# Worked Trials at a Nanobody Interface with a YbaB/EbfC Family Protein

The target is a YbaB/EbfC DNA-binding family protein from Micromonosporaceae, and the chain used here may be only one domain of it. Members of this family are small bacterial proteins that associate with DNA.

Target sequence: MWSDEAALDAAARRLDDWEAGFADRAQRARSLAARMRKLTGTAQSPDRSITATVDSSGRLLDLRLDESTRQHSAAQTARQVLATTRAAHADLLRQVTDATRDTLGDDPAGQAVIDAYRPGPGGTGA

The site combines three surfaces: a helix carrying A83, A87 and R94; strand residues T42, A43, Q44 and T51; and a loop containing T40, P46, D47 and R48. It therefore offers small nonpolar patches, polar strand positions and positive charge.

The binder is a nanobody, a single antibody domain that makes contact mainly through three loops, CDR1 to CDR3. Its residues are numbered sequentially along the chain, not by an antibody scheme.

Starting binder sequence: QVQLVESGGGLVQAGGSLRLSCAASGFTSSIAYMWWYRQAPGKEREWVAAIYRDGSFIWYADSVKGRFTISRDNAKNTVYLQMNSLKPEDTAVYYCNVQEARGPGQFIDYWGQGTQVTVSA

Folding the sequences together gives this model.
């Protein structure tokens, strides 16, 4: 049984600090989740003739082709569209990585979030 | 505050090599894409090579493919262009470019001042 009033007061203050810390982290995590759902990734082809934008799920949201794409074969344009879309996904991953590290630091939960956005063999259930 | 500084240009004989560098500073977020462009006298600026931050996507213009190699050192936030088997038609001012996304399909471009490459016959 605690009989030292100073020790009990110190423990109470530590518990209050922990509770305030959890509330602050919970609020930041909620803000991160809302922010992540609104993120878009965007990129252009090297000659700037193609612009792709993907939503937070990685789905293609917008695709713009300017008239200079007429100088390429259809197959060339298709390859550039695919490459530009992958670049937009990389932009999304960069933003997710930065935001997650800002909120969760080096915690393994943060790395798991980042890995979930990374393209790879385990992402779709081989 | 944002700065791009190119270096490594110079005069070289045809068949020679040069290595260009571009150091980027003053950016508050990670840089996703870096480009090399060039502009010969009396011609429009044209892209030469591009590289993404982690090297996962690399592109070359057809005119330099097989002769030029782009790479980057993320610790120094620096991109390089190794130019081999140089030809007189490679003579140009070479510019580094960084593009910042400001929203869906919206970008701001940052350009360096350029470095002169001259290839004599």
């Amino acid at each position: 049984m605690w009989s030292d009033e100073a020790a009990l007061d110190a423990a109470a203050r530590r518990l209050d600090d922990w509770e305030a810390g959890f509330a602050d982290r919970a609020q930041r995590a909620r803000s991160l989740a809302a922010r992540m759902r609104k993120l878009t990734g965007t990129a252009q082809s090297p000659d700037r003739s193609i612009t792709a934008t993907v939503d937070s799920s990685g789905r293609l949201l917008d695709l713009r082709l300017d008239e200079s794409t007429r100088q390429h074969s259809a197959a060339q344009t298709a390859r550039q569209v695919l490459a530009t879309t992958r670049a937009a996904h990389a932009d999304l991953l960069r933003q997710v990585t930065d935001a997650t590290r800002d909120t969760l630091g080096d915690d393994p939960a943060g790395q798991a979030v980042i890995d979930a956005y990374r393209p790879g063999p385990g992402g779709t259930g081989a | 505050q944002v700065q791009l500084v190119e270096s490594g240009g110079g005069l070289v004989q045809a068949g020679g090599s040069l290595r260009l560098s571009c150091a980027a500073s003053g950016f508050t977020s990670s840089i996703a894409y870096m480009w090399w462009y060039r502009q010969a006298p009396g011609k429009e600026r044209e892209w030469v090579a591009a590289i993404y931050r982690d090297g996962s996507f690399i592109w070359y213009a057809d005119s330099v493919k097989g002769r030029f190699t782009i790479s980057r050192d993320n610790a120094k936030n620096t991109v390089y262009l190794q130019m081999n088997s140089l030809k007189p038609e490679d003579t140009a001012v070479y510019y580094c470019n960084v593009q910042e996304a400001r929203g869906p399909g919206q970008f701001i471009d940052y350009w360096g001042q350029g470095t002169q490459v001259t290839v004599s016959a």

In the starting model, binder Y33 and W35 (CDR1) packed on the helix, strand and loop, while F57 and W59 (CDR2) covered the helix around A87 and A83. In CDR3, F107 lay against the strands and D109 formed a salt bridge with target R48. Structures and outcomes alike are computed predictions; no binding was measured. Each trial is compared with the template, the best design up to that point.

**Trial 1.** Introducing Y33→W/G55→S/A101→I into the binder increased its predicted affinity for the target, and the triple variant became the new template. In CDR1, Y33 had packed on target A43 and A87; W33 kept only A87. In CDR3, A101 had made slight contact with T42 and D91, whereas I101 packed firmly on T42. Position 55, in CDR2, had no steady contact before or after. Nearby, binder Y52 gained packing and a hydrogen bond at D91. The larger nonpolar side chain at 101 may have helped, but the three swaps were not separated.

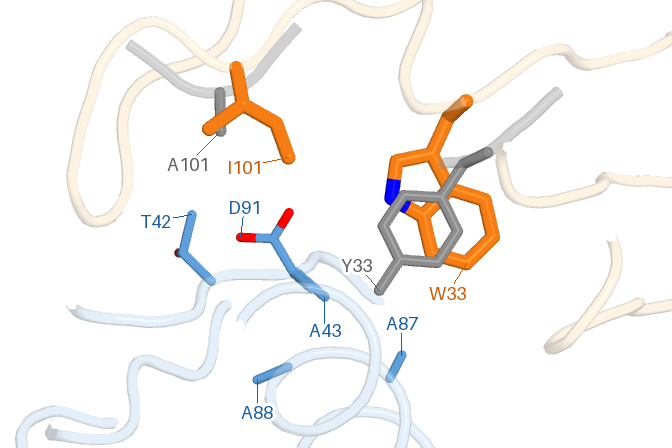
Y33→W and A101→I near target T42, A43, A87, A88 and D91, with old side chains gray, new ones orange and target residues blue. The close-ups each come from a single predicted structure, whose polar contacts are dashed; the text follows the consensus of the predictions, so the two can differ.

**Trial 2.** The F57→S/N97→F/F107→L variant of the binder was predicted to engage the target far less strongly than the template did, so the template stayed. F57 (CDR2) had packed on target R86, A87 and A90; N97 (CDR3) had hydrogen-bonded to R48; and F107 (CDR3) had covered T42, A43, Q44 and T51. The variant could not be placed dependably, so its new contacts are unknown. Serine is small and polar, and phenylalanine's side chain cannot hydrogen-bond to R48 as asparagine's can, which may have contributed.

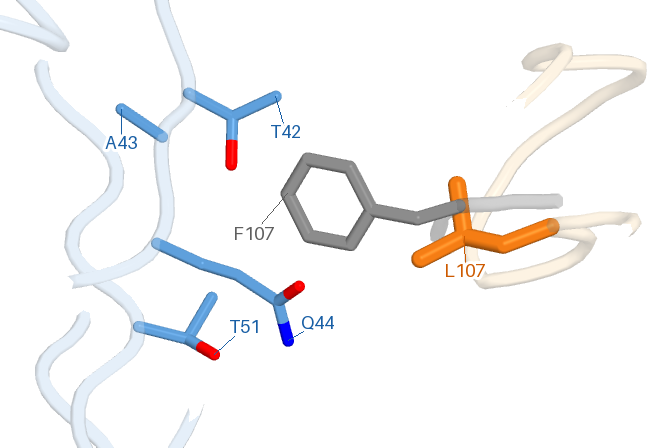
F107→L, laid onto the earlier pose, near target T42, A43, Q44 and T51.

**Trial 3.** Owing to Y52→R/D109→L, the complex was predicted to weaken greatly, and the template was kept. Y52, in CDR2, had packed on helix residues A90, D91 and R94 and hydrogen-bonded to the last two. D109, in CDR3, had held R48 through a salt bridge. No reliable arrangement emerged for the variant. Uncharged leucine cannot form that salt bridge, a likely part of the loss, though the share due to each swap is unknown.

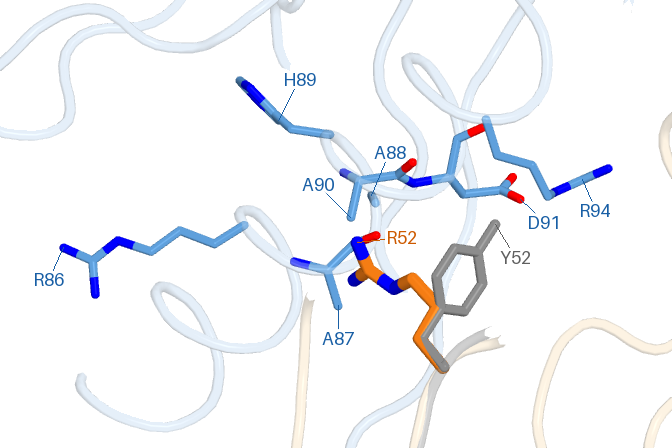
Y52→R, laid onto the earlier pose, near target R86, A87, A88, H89, A90, D91 and R94.

**Trial 4.** Predicted binding affinity following R53→D/F57→L/D109→G turned out far lower, leaving the template in place. R53 (CDR2) had packed on target R94 despite their like charges, and had paired with D98. F57 had packed on R86, A87 and A90, and D109 had bridged to R48. The variant's own contacts could not be modelled with confidence. Aspartate at 53 would place a negative charge where a positive one had paired with D98, a plausible cost among three changes.

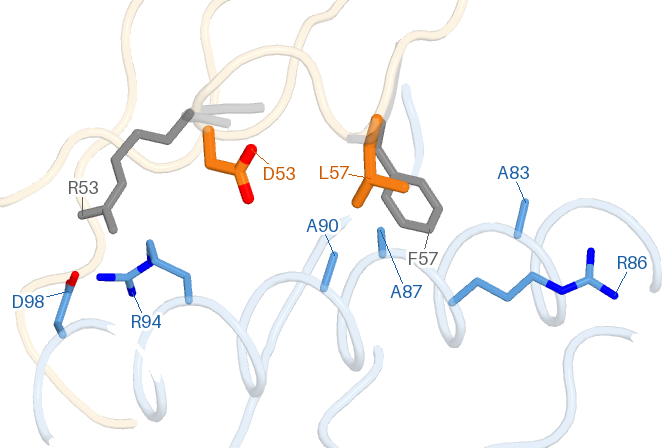
R53→D and F57→L, laid onto the earlier pose, near target A83, R86, A87, A90, R94 and D98.

**Trial 5.** In the model, Q99→D/G105→D rendered the binder far less sticky toward the target, and the template stood. Both positions lie in CDR3 and face the strands. Q99 had hydrogen-bonded to target Q44, while the backbone of G105 had hydrogen-bonded to T42 and R64. With no trustworthy pose for the variant, the fate of these bonds is unclear. The pair put two negative charges where there had been none, which may have disturbed this polar edge.

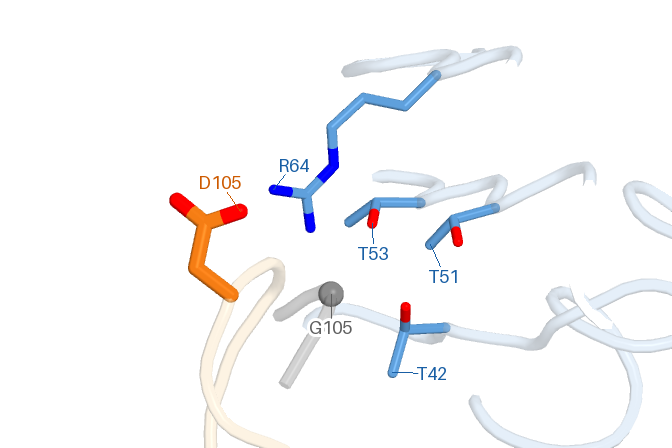
G105→D, laid onto the earlier pose, near target T42, T51, T53 and R64.

**Trial 6.** Introducing R53→P/F107→L into the binder sharply decreased its predicted affinity for the target, so the template was retained. R53 had packed on target R94 and paired with D98; P53 made no steady contact. F107 had covered T42, A43, Q44 and T51, but L107 kept only Q44. W35, in CDR1, also lost its packing on R48. Leucine lacks phenylalanine's flat aromatic ring, which probably explains some of the lost strand contact.

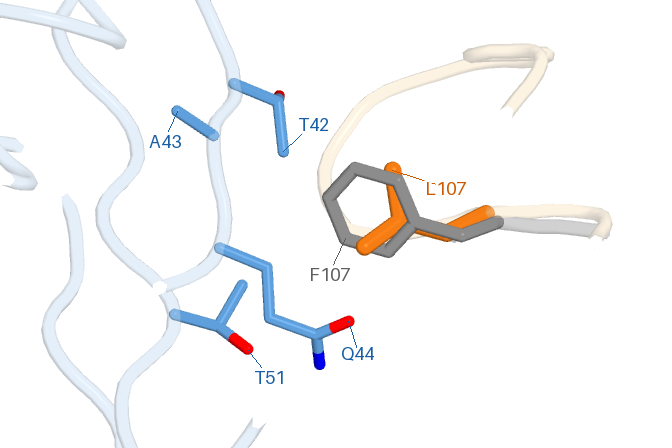
F107→L near target T42, A43, Q44 and T51.

**Trial 7.** The F57→A/G105→E variant was predicted to engage the target far less strongly than the template, which remained in use. F57 had packed on target R86, A87 and A90 from CDR2, and the backbone of G105 had bonded to T42 and R64 from CDR3. The model did not settle on a pose for the variant. Alanine offers much less nonpolar surface than phenylalanine, and glutamate adds bulk and charge where glycine had no side chain; either could have mattered.

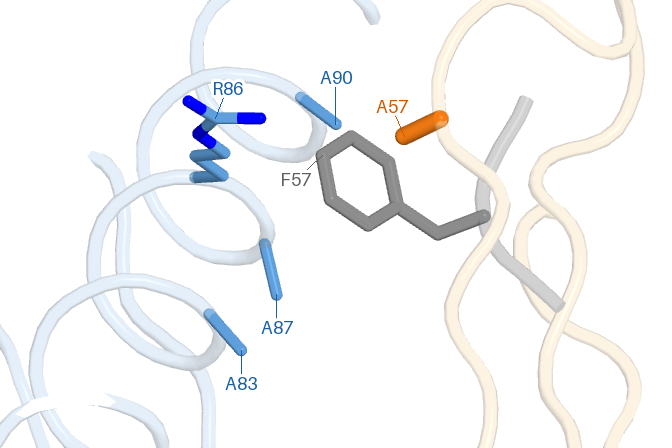
F57→A near target A83, R86, A87 and A90.

**Trial 8.** Owing to N97→R/G105→N, the complex was predicted to weaken severely, and the template was unchanged. N97 had hydrogen-bonded to target R48, and the backbone of G105 had bonded to T42 and R64. How the variant would sit remained uncertain. Arginine at 97 would bring a second positive charge toward R48, so repulsion is a reasonable suspicion, but the swap at 105 came with it.

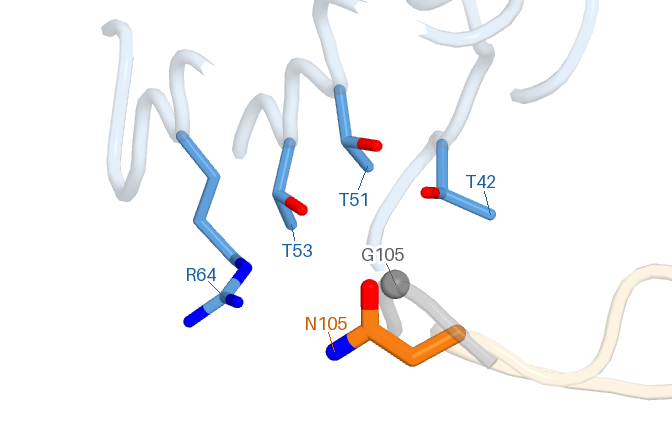
G105→N near target T42, T51, T53 and R64.

**Trial 9.** Predicted binding affinity following G105→D/Q106→E turned out far lower, and the template was carried on. The backbone of G105 had hydrogen-bonded to target T42 and R64. D105 instead formed a salt bridge with R64, while the T42 bond disappeared. Position 106 had no steady contact in either version. F107 lost its packing on A43, and Y52 lost its packing on D91. The new charge pair apparently did not repay these losses.

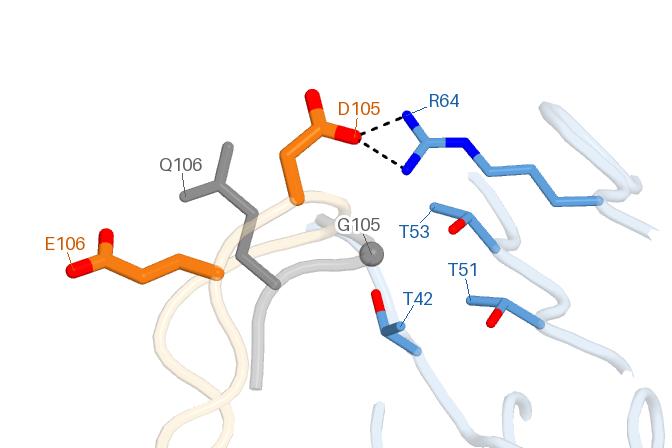
G105→D and Q106→E near target T42, T51, T53 and R64.

**Trial 10.** In the model, S56→Y/F107→L rendered the binder less sticky toward the target, a plain rather than large drop, and the template stayed. S56, in CDR2, had only grazed target A90; Y56 packed on L93. L107 kept T42 and Q44 but lost the A43 and T51 contacts of F107. P104 gained packing on T40, while W59 lost S45. The smaller, non-aromatic side chain at 107 may have cost more than the new contacts returned.

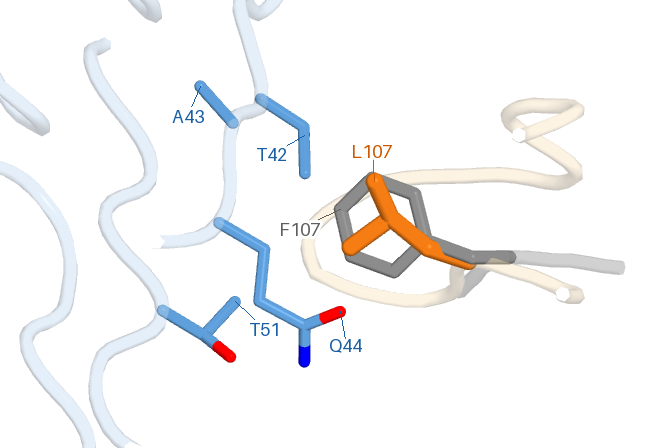
F107→L near target T42, A43, Q44 and T51.

**Trial 11.** Introducing Y52→D/R53→K into the binder decreased its predicted affinity for the target by a wide margin, so the template held. Y52 had packed on target A90, D91 and R94 and hydrogen-bonded to D91 and R94; D52 had no steady contact. R53 had packed on R94 and paired with D98, whereas K53 made only slight contact with R94. Aspartate lacks tyrosine's aromatic surface and shares the negative charge of D91, a likely handicap.

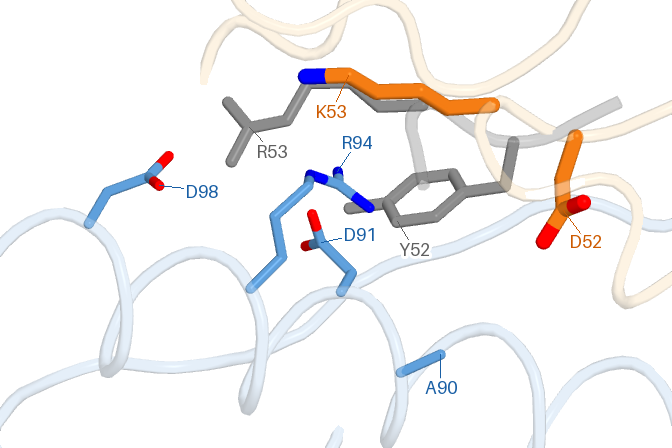
Y52→D and R53→K near target A90, D91, R94 and D98.

**Trial 12.** The Y52→D/G105→Y variant was predicted to engage the target far less strongly than the template, which was kept. D52 merely grazed target A90, losing tyrosine's contacts with D91 and R94. Y105 hydrogen-bonded to D62 and packed on R64, but the backbone bonds of G105 to T42 and R64 were gone. W35 also lost R48. New contacts at 105 evidently did not offset the combined losses, perhaps because aspartate could not replace tyrosine's aromatic packing.

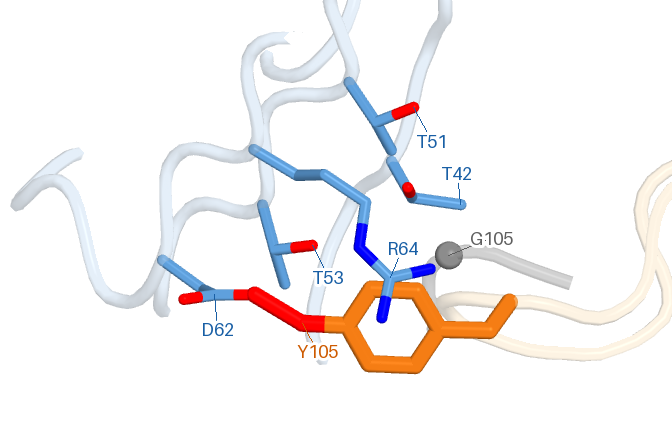
G105→Y near target T42, T51, T53, D62 and R64.

**Trial 13.** Owing to R53→V/F57→V, the complex was predicted to strengthen, and this variant became the new template. R53 had packed on target R94 and paired with D98; V53 kept the R94 packing without the charge. F57 had packed on R86, A87 and A90, while V57 kept only A87. P104 regained T40, although Y52 lost its packing on A90 and W59 lost S45. Removing a positive charge beside R94 may have relieved some repulsion, but the two swaps were not tested apart.

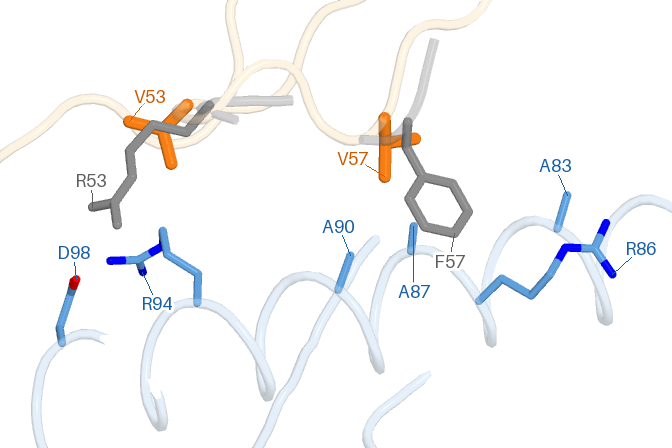
R53→V and F57→V near target A83, R86, A87, A90, R94 and D98.

**Trial 14.** Predicted binding affinity following W35→E/F107→Q turned out far lower, so the template remained. W35, in CDR1, had packed on target P46 and R48; E35 only brushed P46. F107 had covered T42, A43, Q44 and T51; Q107 held no steady contact. The binder also settled in a different pose. Replacing two aromatic side chains with polar ones probably removed much of the nonpolar packing.

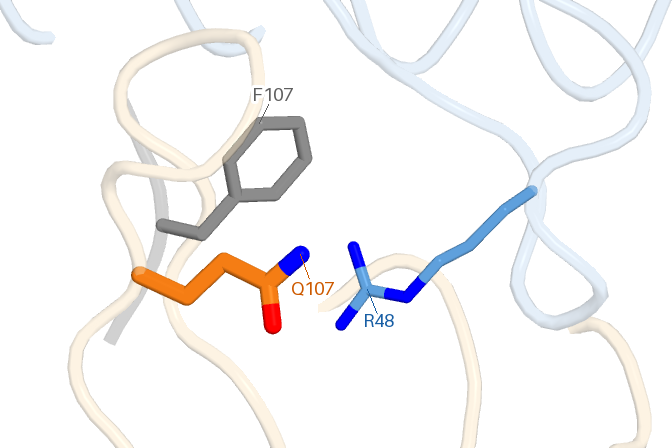
F107→Q, with the old binder laid onto the new pose, near target R48.

**Trial 15.** In the model, D54→G/I101→V rendered the binder less sticky toward the target, a plain drop, and the template was retained. D54, in CDR2, had made slight contact with target R94; G54 made slight contact with L93. Both I101 and V101 packed on T42. Elsewhere, V53 lost R94, V57 lost A87 and P104 lost T40, while Y52 gained A90 and W59 gained A83. The contacts do not show why these shifts followed from the two swaps.

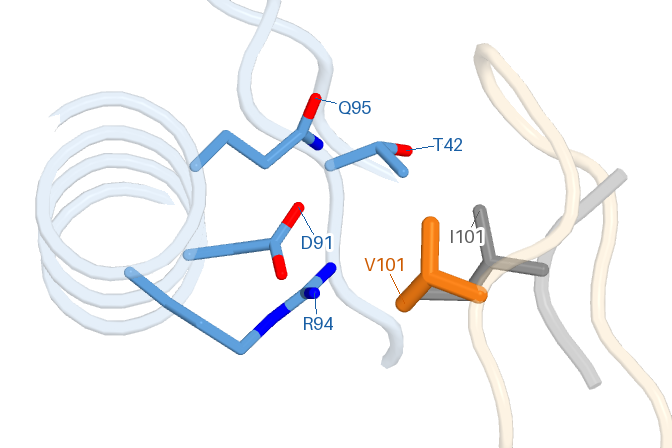
I101→V near target T42, D91, R94 and Q95.

**Trial 16.** Introducing S56→T/F107→L/D109→F into the binder greatly decreased its predicted affinity for the target, and the template was unchanged. S56 had only grazed target A90, F107 had covered T42, A43, Q44 and T51, and D109 had formed a salt bridge with R48. No firm pose was found for the variant. Phenylalanine at 109 cannot supply the negative charge for that salt bridge, a probable contributor.

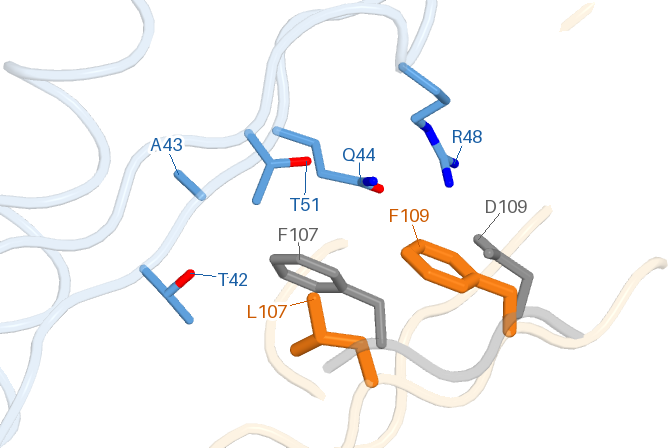
F107→L and D109→F, laid onto the earlier pose, near target T42, A43, Q44, R48 and T51.

The overall best design was the variant from trial 13, which carries Y33→W, G55→S, A101→I, R53→V and F57→V. It was predicted to bind far better than the starting binder, though its modelled interface earned only moderate confidence.

Final binder sequence: QVQLVESGGGLVQAGGSLRLSCAASGFTSSIAWMWWYRQAPGKEREWVAAIYVDSSVIWYADSVKGRFTISRDNAKNTVYLQMNSLKPEDTAVYYCNVQEIRGPGQFIDYWGQGTQVTVSA

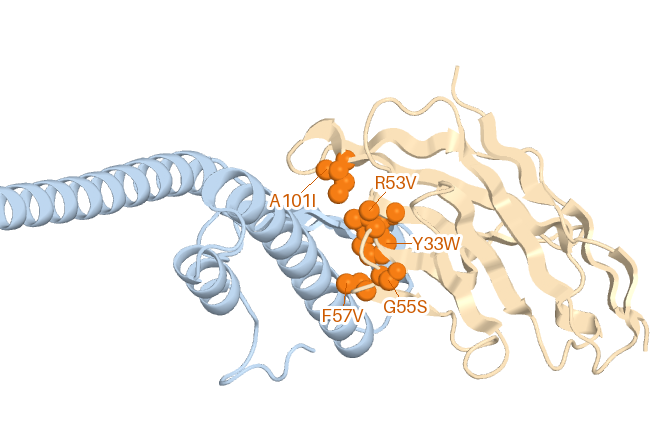
The final complex, with the target pale blue, the binder pale orange and the side chains that differ from the start shown as orange spheres.

**What this target wants from a binder**

The predictions favor aromatic side chains at the center of the interface. F107 suits the strand surface of T42, A43, Q44 and T51: leucine there always accompanied a loss, and so did glutamine, though never alone. W35 suits P46 and R48, and its one replacement, glutamate, came with a large loss. Y52 suits D91 and R94, where it combines packing with hydrogen bonds; arginine and aspartate both fared far worse, again in combinations.

Around R48, the predictions favor a negative charge at D109 and a neutral hydrogen-bonding side chain at N97. Every swap at either position fell in a much weaker variant. Q99, bonded to Q44, also seems worth keeping, on the thinner evidence of one paired trial. G105 is best left as glycine: aspartate, glutamate, asparagine and tyrosine all came with large losses, even where new contacts formed.

Facing the helix, valine at 53 and 57 was favored as a pair. Because serine, leucine and alanine at 57 appeared only in weaker combinations, size alone does not explain that position. At 53, aspartate, proline and lysine also appeared only in weaker combinations. Isoleucine at 101 packs well on T42, and W33 on A87, but their separate contributions remain unknown.

What to avoid, on these predictions, is trading the central aromatics for polar or charged groups, removing the acid that faces R48, or adding a side chain at 105. A new contact is not enough if it costs an established one.